# Fitting a minibinder to an HMG box

The surface this binder covers runs across the helices of an HMG box domain-containing protein from Percolomonas cosmopolitus and onto a loop rich in lysine and arginine. The binder has 85 residues and meets it with two helices. All structures here are models, and every effect on binding is computed from them rather than measured.

Target: MNLLRLQQHQGAVFLVSRGAAAHYATATNVTKQPLVQEMETMKRRIREEKAKVSELKRQVKDLKGALVKAQKTGKKRVRKDPNAPKRPLSAYLVYANEVRDDVAKSVQEEVGKYDVGAIGKKIGAKWHDLSDSEKEPYFEKQRTLKQEYEQEMLAYEQSVKLEETI

Starting binder: MSEEEEEEEEEEELREAMYELFMIEGLLYSGNNTLRELEFLREALEELLEEVPDNPALRRRIRRAMREVERRIRELEEEERRRRS

Predicted structure:
Amino acid sequence: MNLLRLQQHQGAVFLVSRGAAAHYATATNVTKQPLVQEMETMKRRIREEKAKVSELKRQVKDLKGALVKAQKTGKKRVRKDPNAPKRPLSAYLVYANEVRDDVAKSVQEEVGKYDVGAIGKKIGAKWHDLSDSEKEPYFEKQRTLKQEYEQEMLAYEQSVKLEETI
Amino acid sequence: MSEEEEEEEEEEELREAMYELFMIEGLLYSGNNTLRELEFLREALEELLEEVPDNPALRRRIRRAMREVERRIRELEEEERRRRS
């Protein structure tokens, strides 16, 4: 529940609080006024603490941003164009993706959780159990994916070059 | 793009990179590999290192796998040399 909704609700509760104050009839307005002042003081403290939390969150965000920027400057990671073709999968990864759901289900039953490390070990072991003839379709798929990637990359490079000359 | 959308993309990139690395490690550490397999694993690890978010622990783990692949390639090439002599 959002903090802004709670404050609006507290405003409405203020009216209900007056109606729900059964003990209000047993106490004078003077007795009730010190409690209202204490409530207003507590509300102010809450607002002040929320402001401090918000400022700390902003500072944490700024520090995270500065850290990420410093790491990028120190390491020249070239961010890929999202329009660039994705690199082709290896034969093993084609196989891994094909059997992943079945192996993940088996691991979940054995370990009680989704464990990518255990999944990887099982898929690796299953790959090693394949014969060379059983592996060959995956190598053939890899060759096809690589050929498709090379064609897509060529077209992509031409489109980027055309945009630069216009 | 909002800061939330950028964080979600970075988290998904990290998750995809960790998945691929776990699959590669599974292949490396669950048995012996052919030279053909080691060569495409080396290529995959090199590409993964270039694409992964700046995460020192993840990058260190990728480099460890790369060193193991290189070690095994050298062993297989040395074995082939011995058979020919």

Each mutant changes the binder and is compared with the current lead, initially the starting design.

## 1. Gly26Val, Pro53Ser

What happens with valine in helix 1 and serine in a loop?

Result: Predicted affinity decreases sharply. Gly26 grazes the target's Tyr92, Gly120, Lys121 and Gly124; valine presses on Gly120 and the pose shifts, suggesting crowding. Ser53 loses a faint contact.

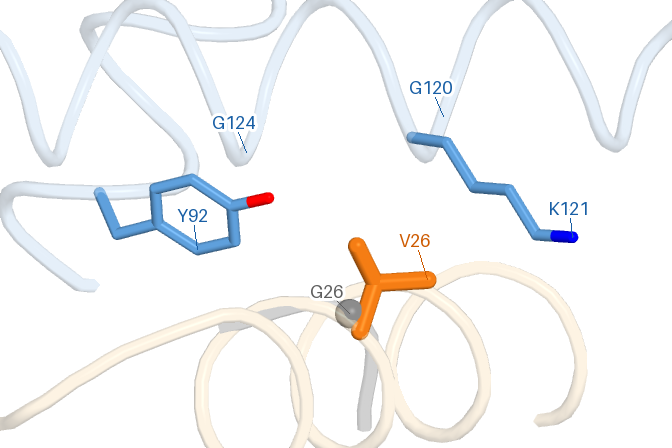
Gly26Val by target Tyr92, Gly120, Lys121 and Gly124, with the old side chain gray, the new orange and target residues blue. Each close-up shows one of several predicted models, with close polar atoms joined by dashes; the description keeps to bonds found in a majority of the models.

## 2. Glu10His, Leu27Gln

How do these two helix 1 changes fare?

Result: Predicted affinity is lower. Leu27 lies against the target's aromatic Tyr92, Trp127 and His128, whereas polar glutamine packs against only Tyr92. Position 10 has no steady contact either way, so lost hydrophobic packing is the likelier cause.

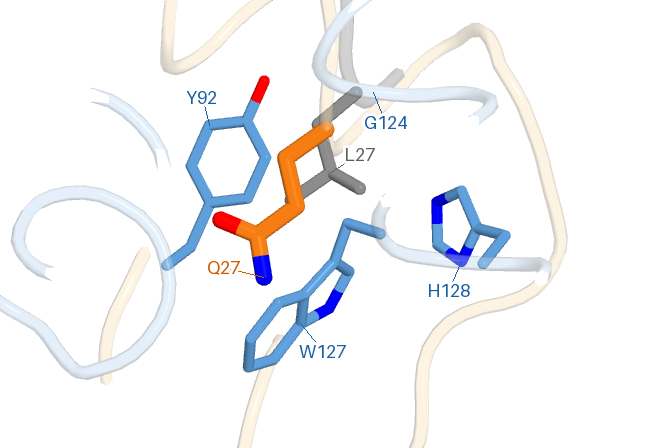
Leu27Gln with target Tyr92, Trp127 and His128.

## 3. Gly31Ala, Arg36Asn, Glu50Leu, Asp54Arg

What follows from changing helix 2 and its flanking loops?

Result: The combination is computed to be unfavorable. Ala31 gains packing on target His128, but Asn36 loses arginine's contacts with target Glu136 and Phe139. Positions 50 and 54 contribute little contact before or after. No single cause stands out.

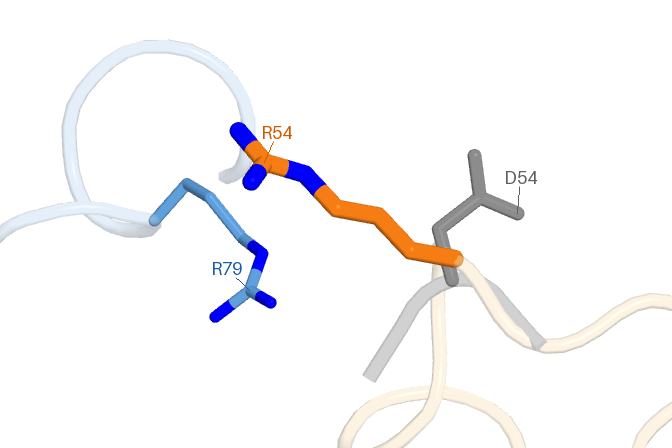
Asp54Arg near target Arg79.

## 4. Asn33Asp, Glu37Val

Does it matter where the acid sits?

Result: Predicted affinity is much lower. Glu37 hydrogen-bonds to the target's Trp127 and forms a salt bridge with its Lys135; valine can do neither. Asp33 makes no steady contact to compensate, and the pose moves.

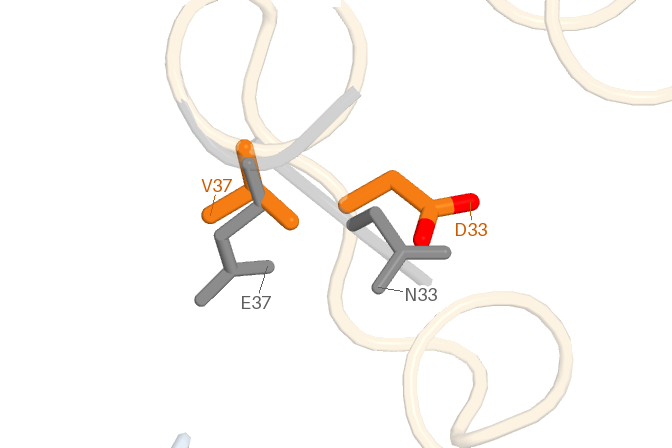
Glu37Val and Asn33Asp, with no target residue near enough to draw.

## 5. Glu3Asp, Gly26Gln

What about a shorter acid at 3 and a flexible side chain at 26?

Result: Predicted affinity decreases. Neither acid holds a target contact. Gln26, like valine, meets target Gly120 and the binder shifts, again suggesting too little room.

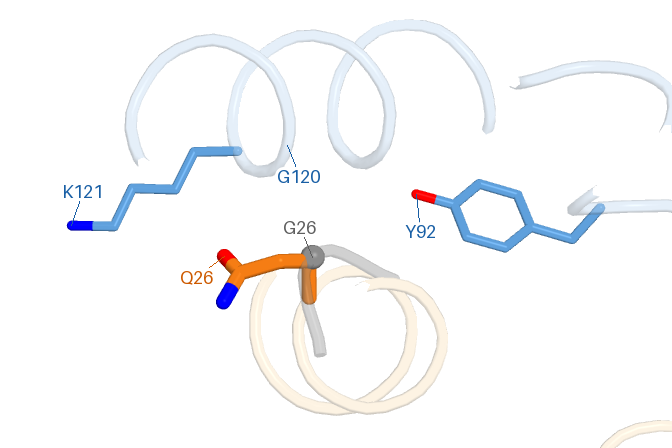
Gly26Gln beside target Tyr92, Gly120 and Lys121.

## 6. Glu13Arg, Tyr19Gln, Phe22Ser, Gly26His

How does helix 1 respond to these four changes?

Result: They are computed to be strongly unfavorable. Arg13 forfeits a salt bridge to target Arg77, Gln19 a hydrogen bond to target Asn97, and Ser22 packing on target Val116 and Gly117. His26 gains contacts, but in a displaced pose. Any of these could contribute.

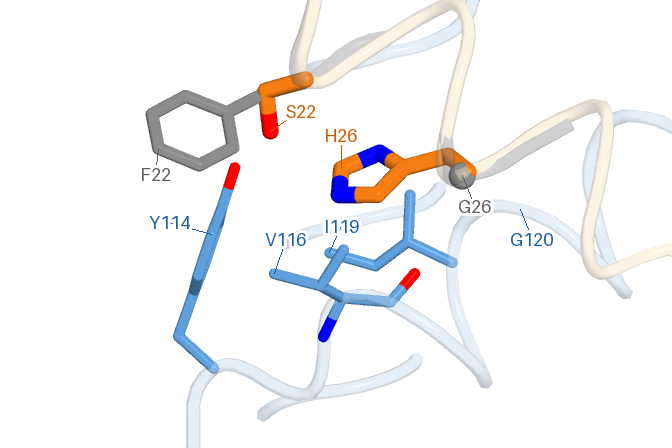
Gly26His and Phe22Ser with target Val116, Ile119 and Gly120.

## 7. Arg36Gln, Asp54Trp

What comes of replacing two charges with neutral residues?

Result: Predicted affinity is about the same, and the lead stays. Gln36 keeps packing on target Phe139, shedding both the salt bridge to target Glu136 and a likely repulsion from target Arg143; these may cancel. Trp54 leans on target Lys75 without evident benefit.

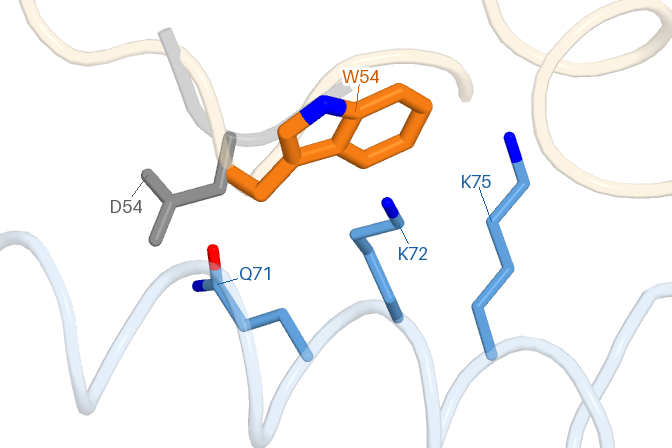
Asp54Trp near target Gln71, Lys72 and Lys75.

## 8. Phe22Leu, Glu37Asp

Do smaller side chains of similar chemistry make a difference?

Result: Predicted affinity barely moves, so neither is adopted. Leu22 still covers target Val116, and Asp37 retains both links to target Trp127 and Lys135. The carboxylate seems to matter more than its reach.

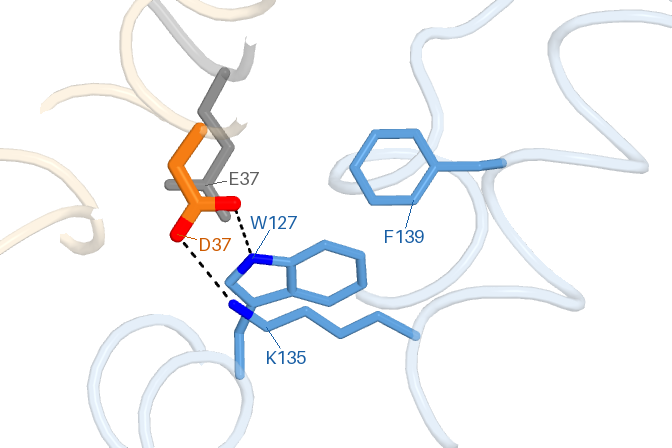
Glu37Asp with target Trp127, Lys135 and Phe139.

## 9. Leu27Tyr, Gly31Thr

What do larger residues do near the target's aromatic patch?

Result: Predicted affinity decreases steeply. Tyr27 keeps target Tyr92 and Trp127 but loses His128, which Thr31 now touches. The pose shifts, and binder Ser30 and Asn32 lose their hydrogen bonds to that histidine, plausibly through crowding.

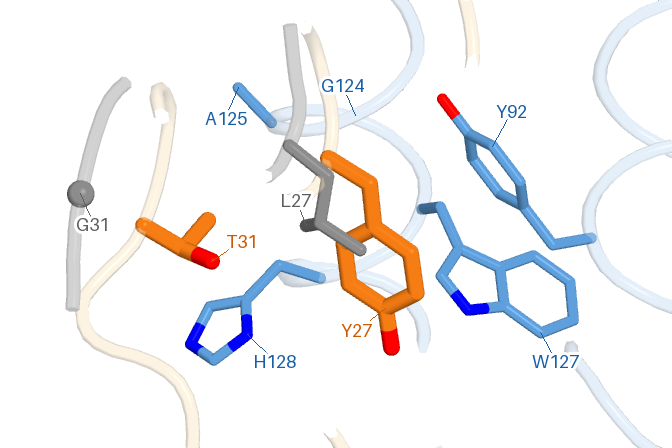
Leu27Tyr and Gly31Thr with target Tyr92, Trp127 and His128.

## 10. Glu6Arg, Glu9Phe, Met23Phe, Ala44Asp

How does this set, spread across both helices, compare?

Result: Predicted affinity increases, and this mutant becomes the current lead. Three previously idle positions engage the target: Arg6 lies along Arg79 despite their like charges and hydrogen-bonds to the Lys80 backbone, Phe9 packs against Lys80 and Pro82, and Asp44 hydrogen-bonds to Ser90. Phe23 keeps methionine's packing on target Leu93 and Ala96, trading Gly120 for Arg100 and Ile123. Binder Glu3, Glu10 and Glu13 gain salt bridges to the basic loop. The credit belongs to the set.

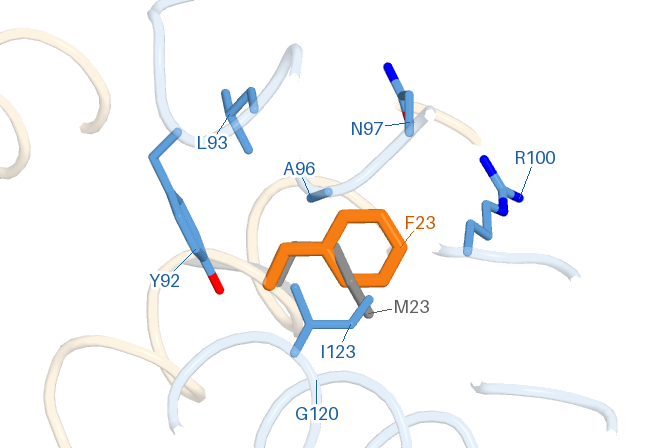
Met23Phe among target Tyr92, Leu93, Ala96, Arg100 and Ile123.

## 11. Glu3Tyr, Phe9Tyr, Leu27Phe, Glu51Lys

What is the effect of three aromatic replacements and a charge reversal?

Result: Predicted affinity is far lower. Tyr3 loses the salt bridge to target Arg79, and Lys51 turns attraction to target Arg87 into likely repulsion. Tyr9 lets go of target Lys80, while Phe27 keeps the aromatic contacts. Electrostatics may explain much of the drop.

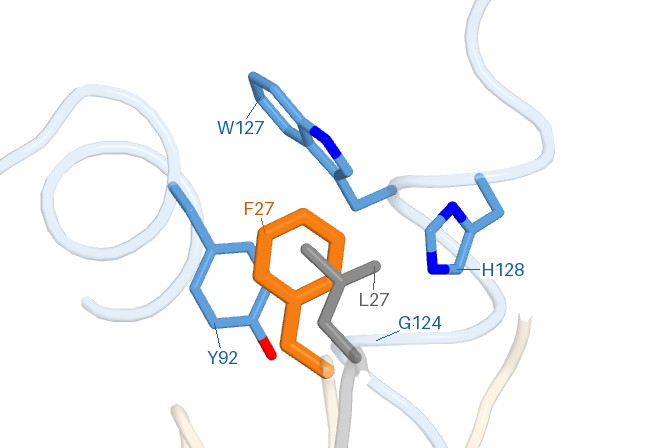
Leu27Phe with target Tyr92, Trp127 and His128.

## 12. Arg6Glu, Gly26Ser

What if glutamate returns at 6, with serine at 26?

Result: The pair is computed to be unfavorable. Glu6 loses arginine's hold on target Arg79 and Lys80. Even small Ser26 meets target Gly120 and, like every replacement here, comes with a shifted pose.

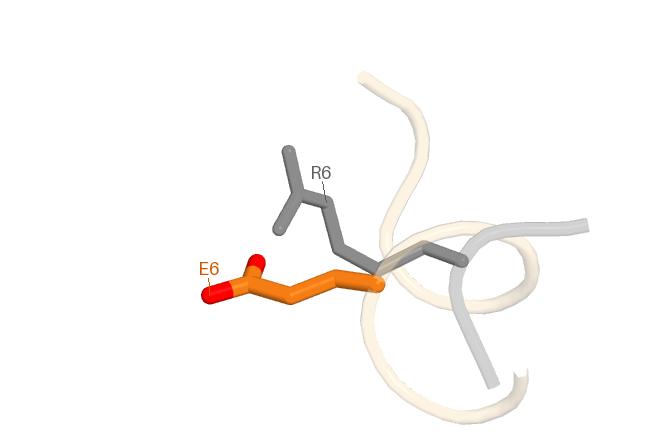
Arg6Glu, with no target residue near enough to draw.

## 13. Phe9Gln, Leu27Ile

How do an amide at 9 and leucine's isomer at 27 perform?

Result: Predicted affinity decreases. Gln9 gives up the ring's packing on target Lys80 and Pro82. Ile27, branched nearer the backbone, no longer packs on target Gly124 or His128, so shape may matter alongside hydrophobicity.

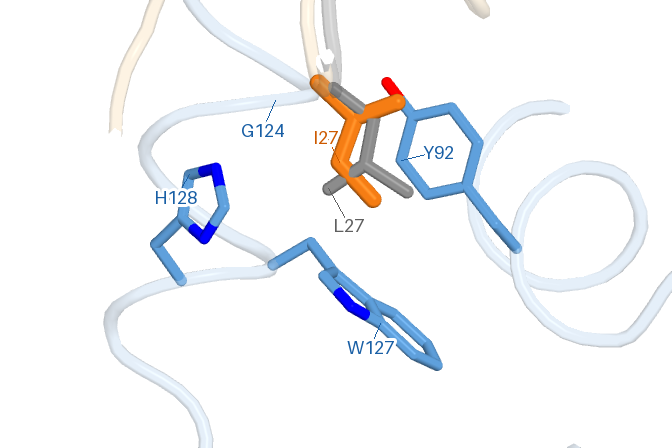
Leu27Ile with target Tyr92, Gly124, Trp127 and His128.

## 14. Glu37Leu, Asp44Asn, Glu47Met, Glu50Gln

What does neutralizing four acids on helix 2 do?

Result: Predicted affinity is lower. Leu37 loses the polar links to target Trp127 and Lys135, and Asn44 the hydrogen bond to target Ser90. Met47 still packs on target Arg87, but neither it nor Gln50 can keep a salt bridge there. This face appears to favor carboxylates.

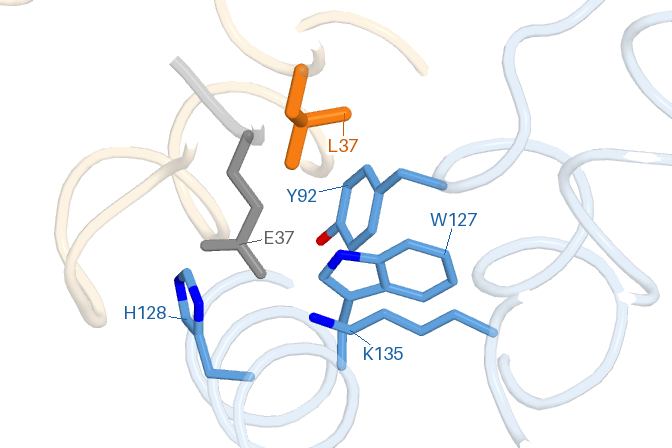
Glu37Leu near target Tyr92, Trp127 and Lys135.

## 15. Glu3His, Arg36Ile

What changes with histidine at 3 and isoleucine at 36?

Result: Predicted affinity is essentially unchanged, and the lead stands. His3 drops the salt bridge to target Arg79, and Ile36 leaves target Phe139. Both contacts seem dispensable.

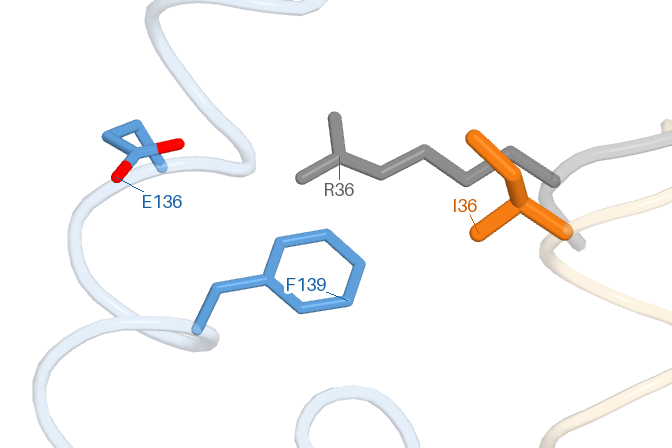
Arg36Ile near target Glu136 and Phe139.

## 16. Asn32Pro, Phe40Gly

What happens with proline in the connecting loop and glycine in helix 2?

Result: Predicted affinity is higher, making this the current lead. Where Asn32 only brushes target His128, Pro32 makes a backbone hydrogen bond, perhaps by stiffening the loop. Gly40 surrenders packing on target Tyr92, Trp127 and Phe139, while binder Glu20 and Ile24 settle onto target Leu93, and binder Tyr29 onto target Lys121. Removing bulk may allow closer seating, though neither change is isolated.

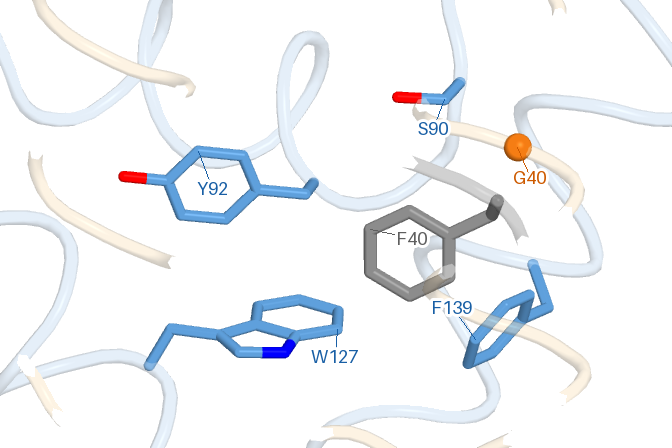
Phe40Gly with target Ser90, Tyr92, Trp127 and Phe139.

## 17. Glu20Lys, Phe22Lys, Tyr29Phe, Gly40Leu

How do two lysines fare alongside two hydrophobic replacements?

Result: These changes are computed to be unfavorable. Lys20 loses the salt bridge to target Arg87, and Phe29 the contact with target Lys121. Lys22 still touches target Val116, and Leu40 regains target Phe139. Added positive charge probably suits this basic surface poorly.

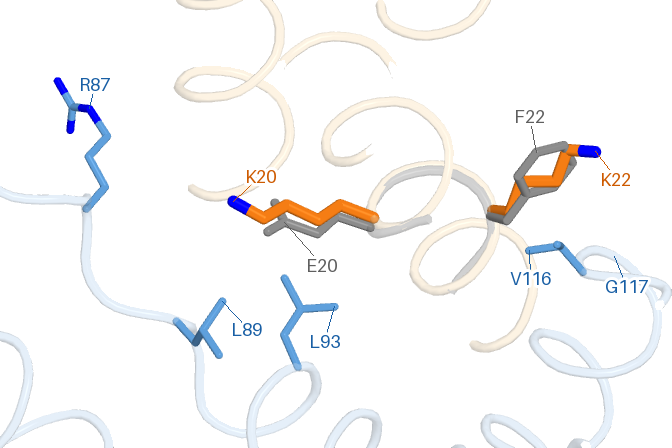
Phe22Lys and Glu20Lys near target Arg87, Leu93 and Val116.

## What the target wants

The best design is mutant 16, with higher predicted affinity than the start. It carries Glu6Arg, Glu9Phe, Met23Phe, Asn32Pro, Phe40Gly and Ala44Asp.

Final binder: MSEEEREEFEEEELREAMYELFFIEGLLYSGPNTLRELEGLREDLEELLEEVPDNPALRRRIRRAMREVERRIRELEEEERRRRS

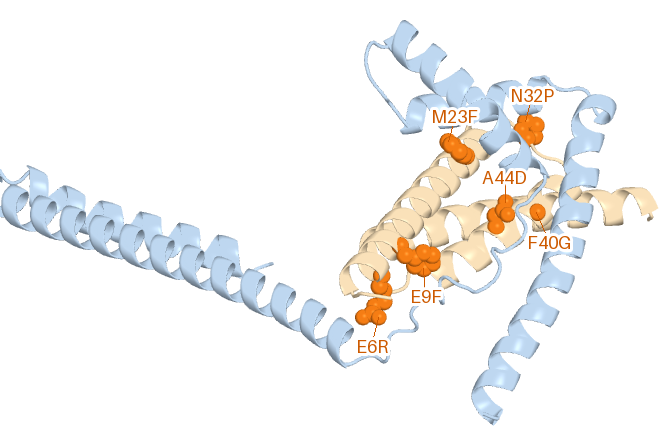
The final complex, target pale blue and binder pale orange, with side chains that differ from the start as orange spheres.

Since changes always come in groups, advice on single positions is inferred. The predictions favor a hydrophobic center on helix 1: Phe23 against target Leu93, Ala96 and Ile123, Leu27 against target Tyr92, Trp127 and His128, and phenylalanine or leucine at 22 over target Val116. Among them, glycine at 26 leaves room for the target's helix.

Around this center, they favor binder acids at 37 for target Trp127 and Lys135, at 44 for target Ser90, and at 20 and 51 for target Arg87. Arg6 and Phe9 extend the binder along the basic loop, and Pro32 with Gly40 is favored as a pair. Binder positions 3 and 36 appear tolerant. The predictions argue against any side chain at 26, replacing Leu27, a nonpolar residue at 37, and lysines facing target Arg87.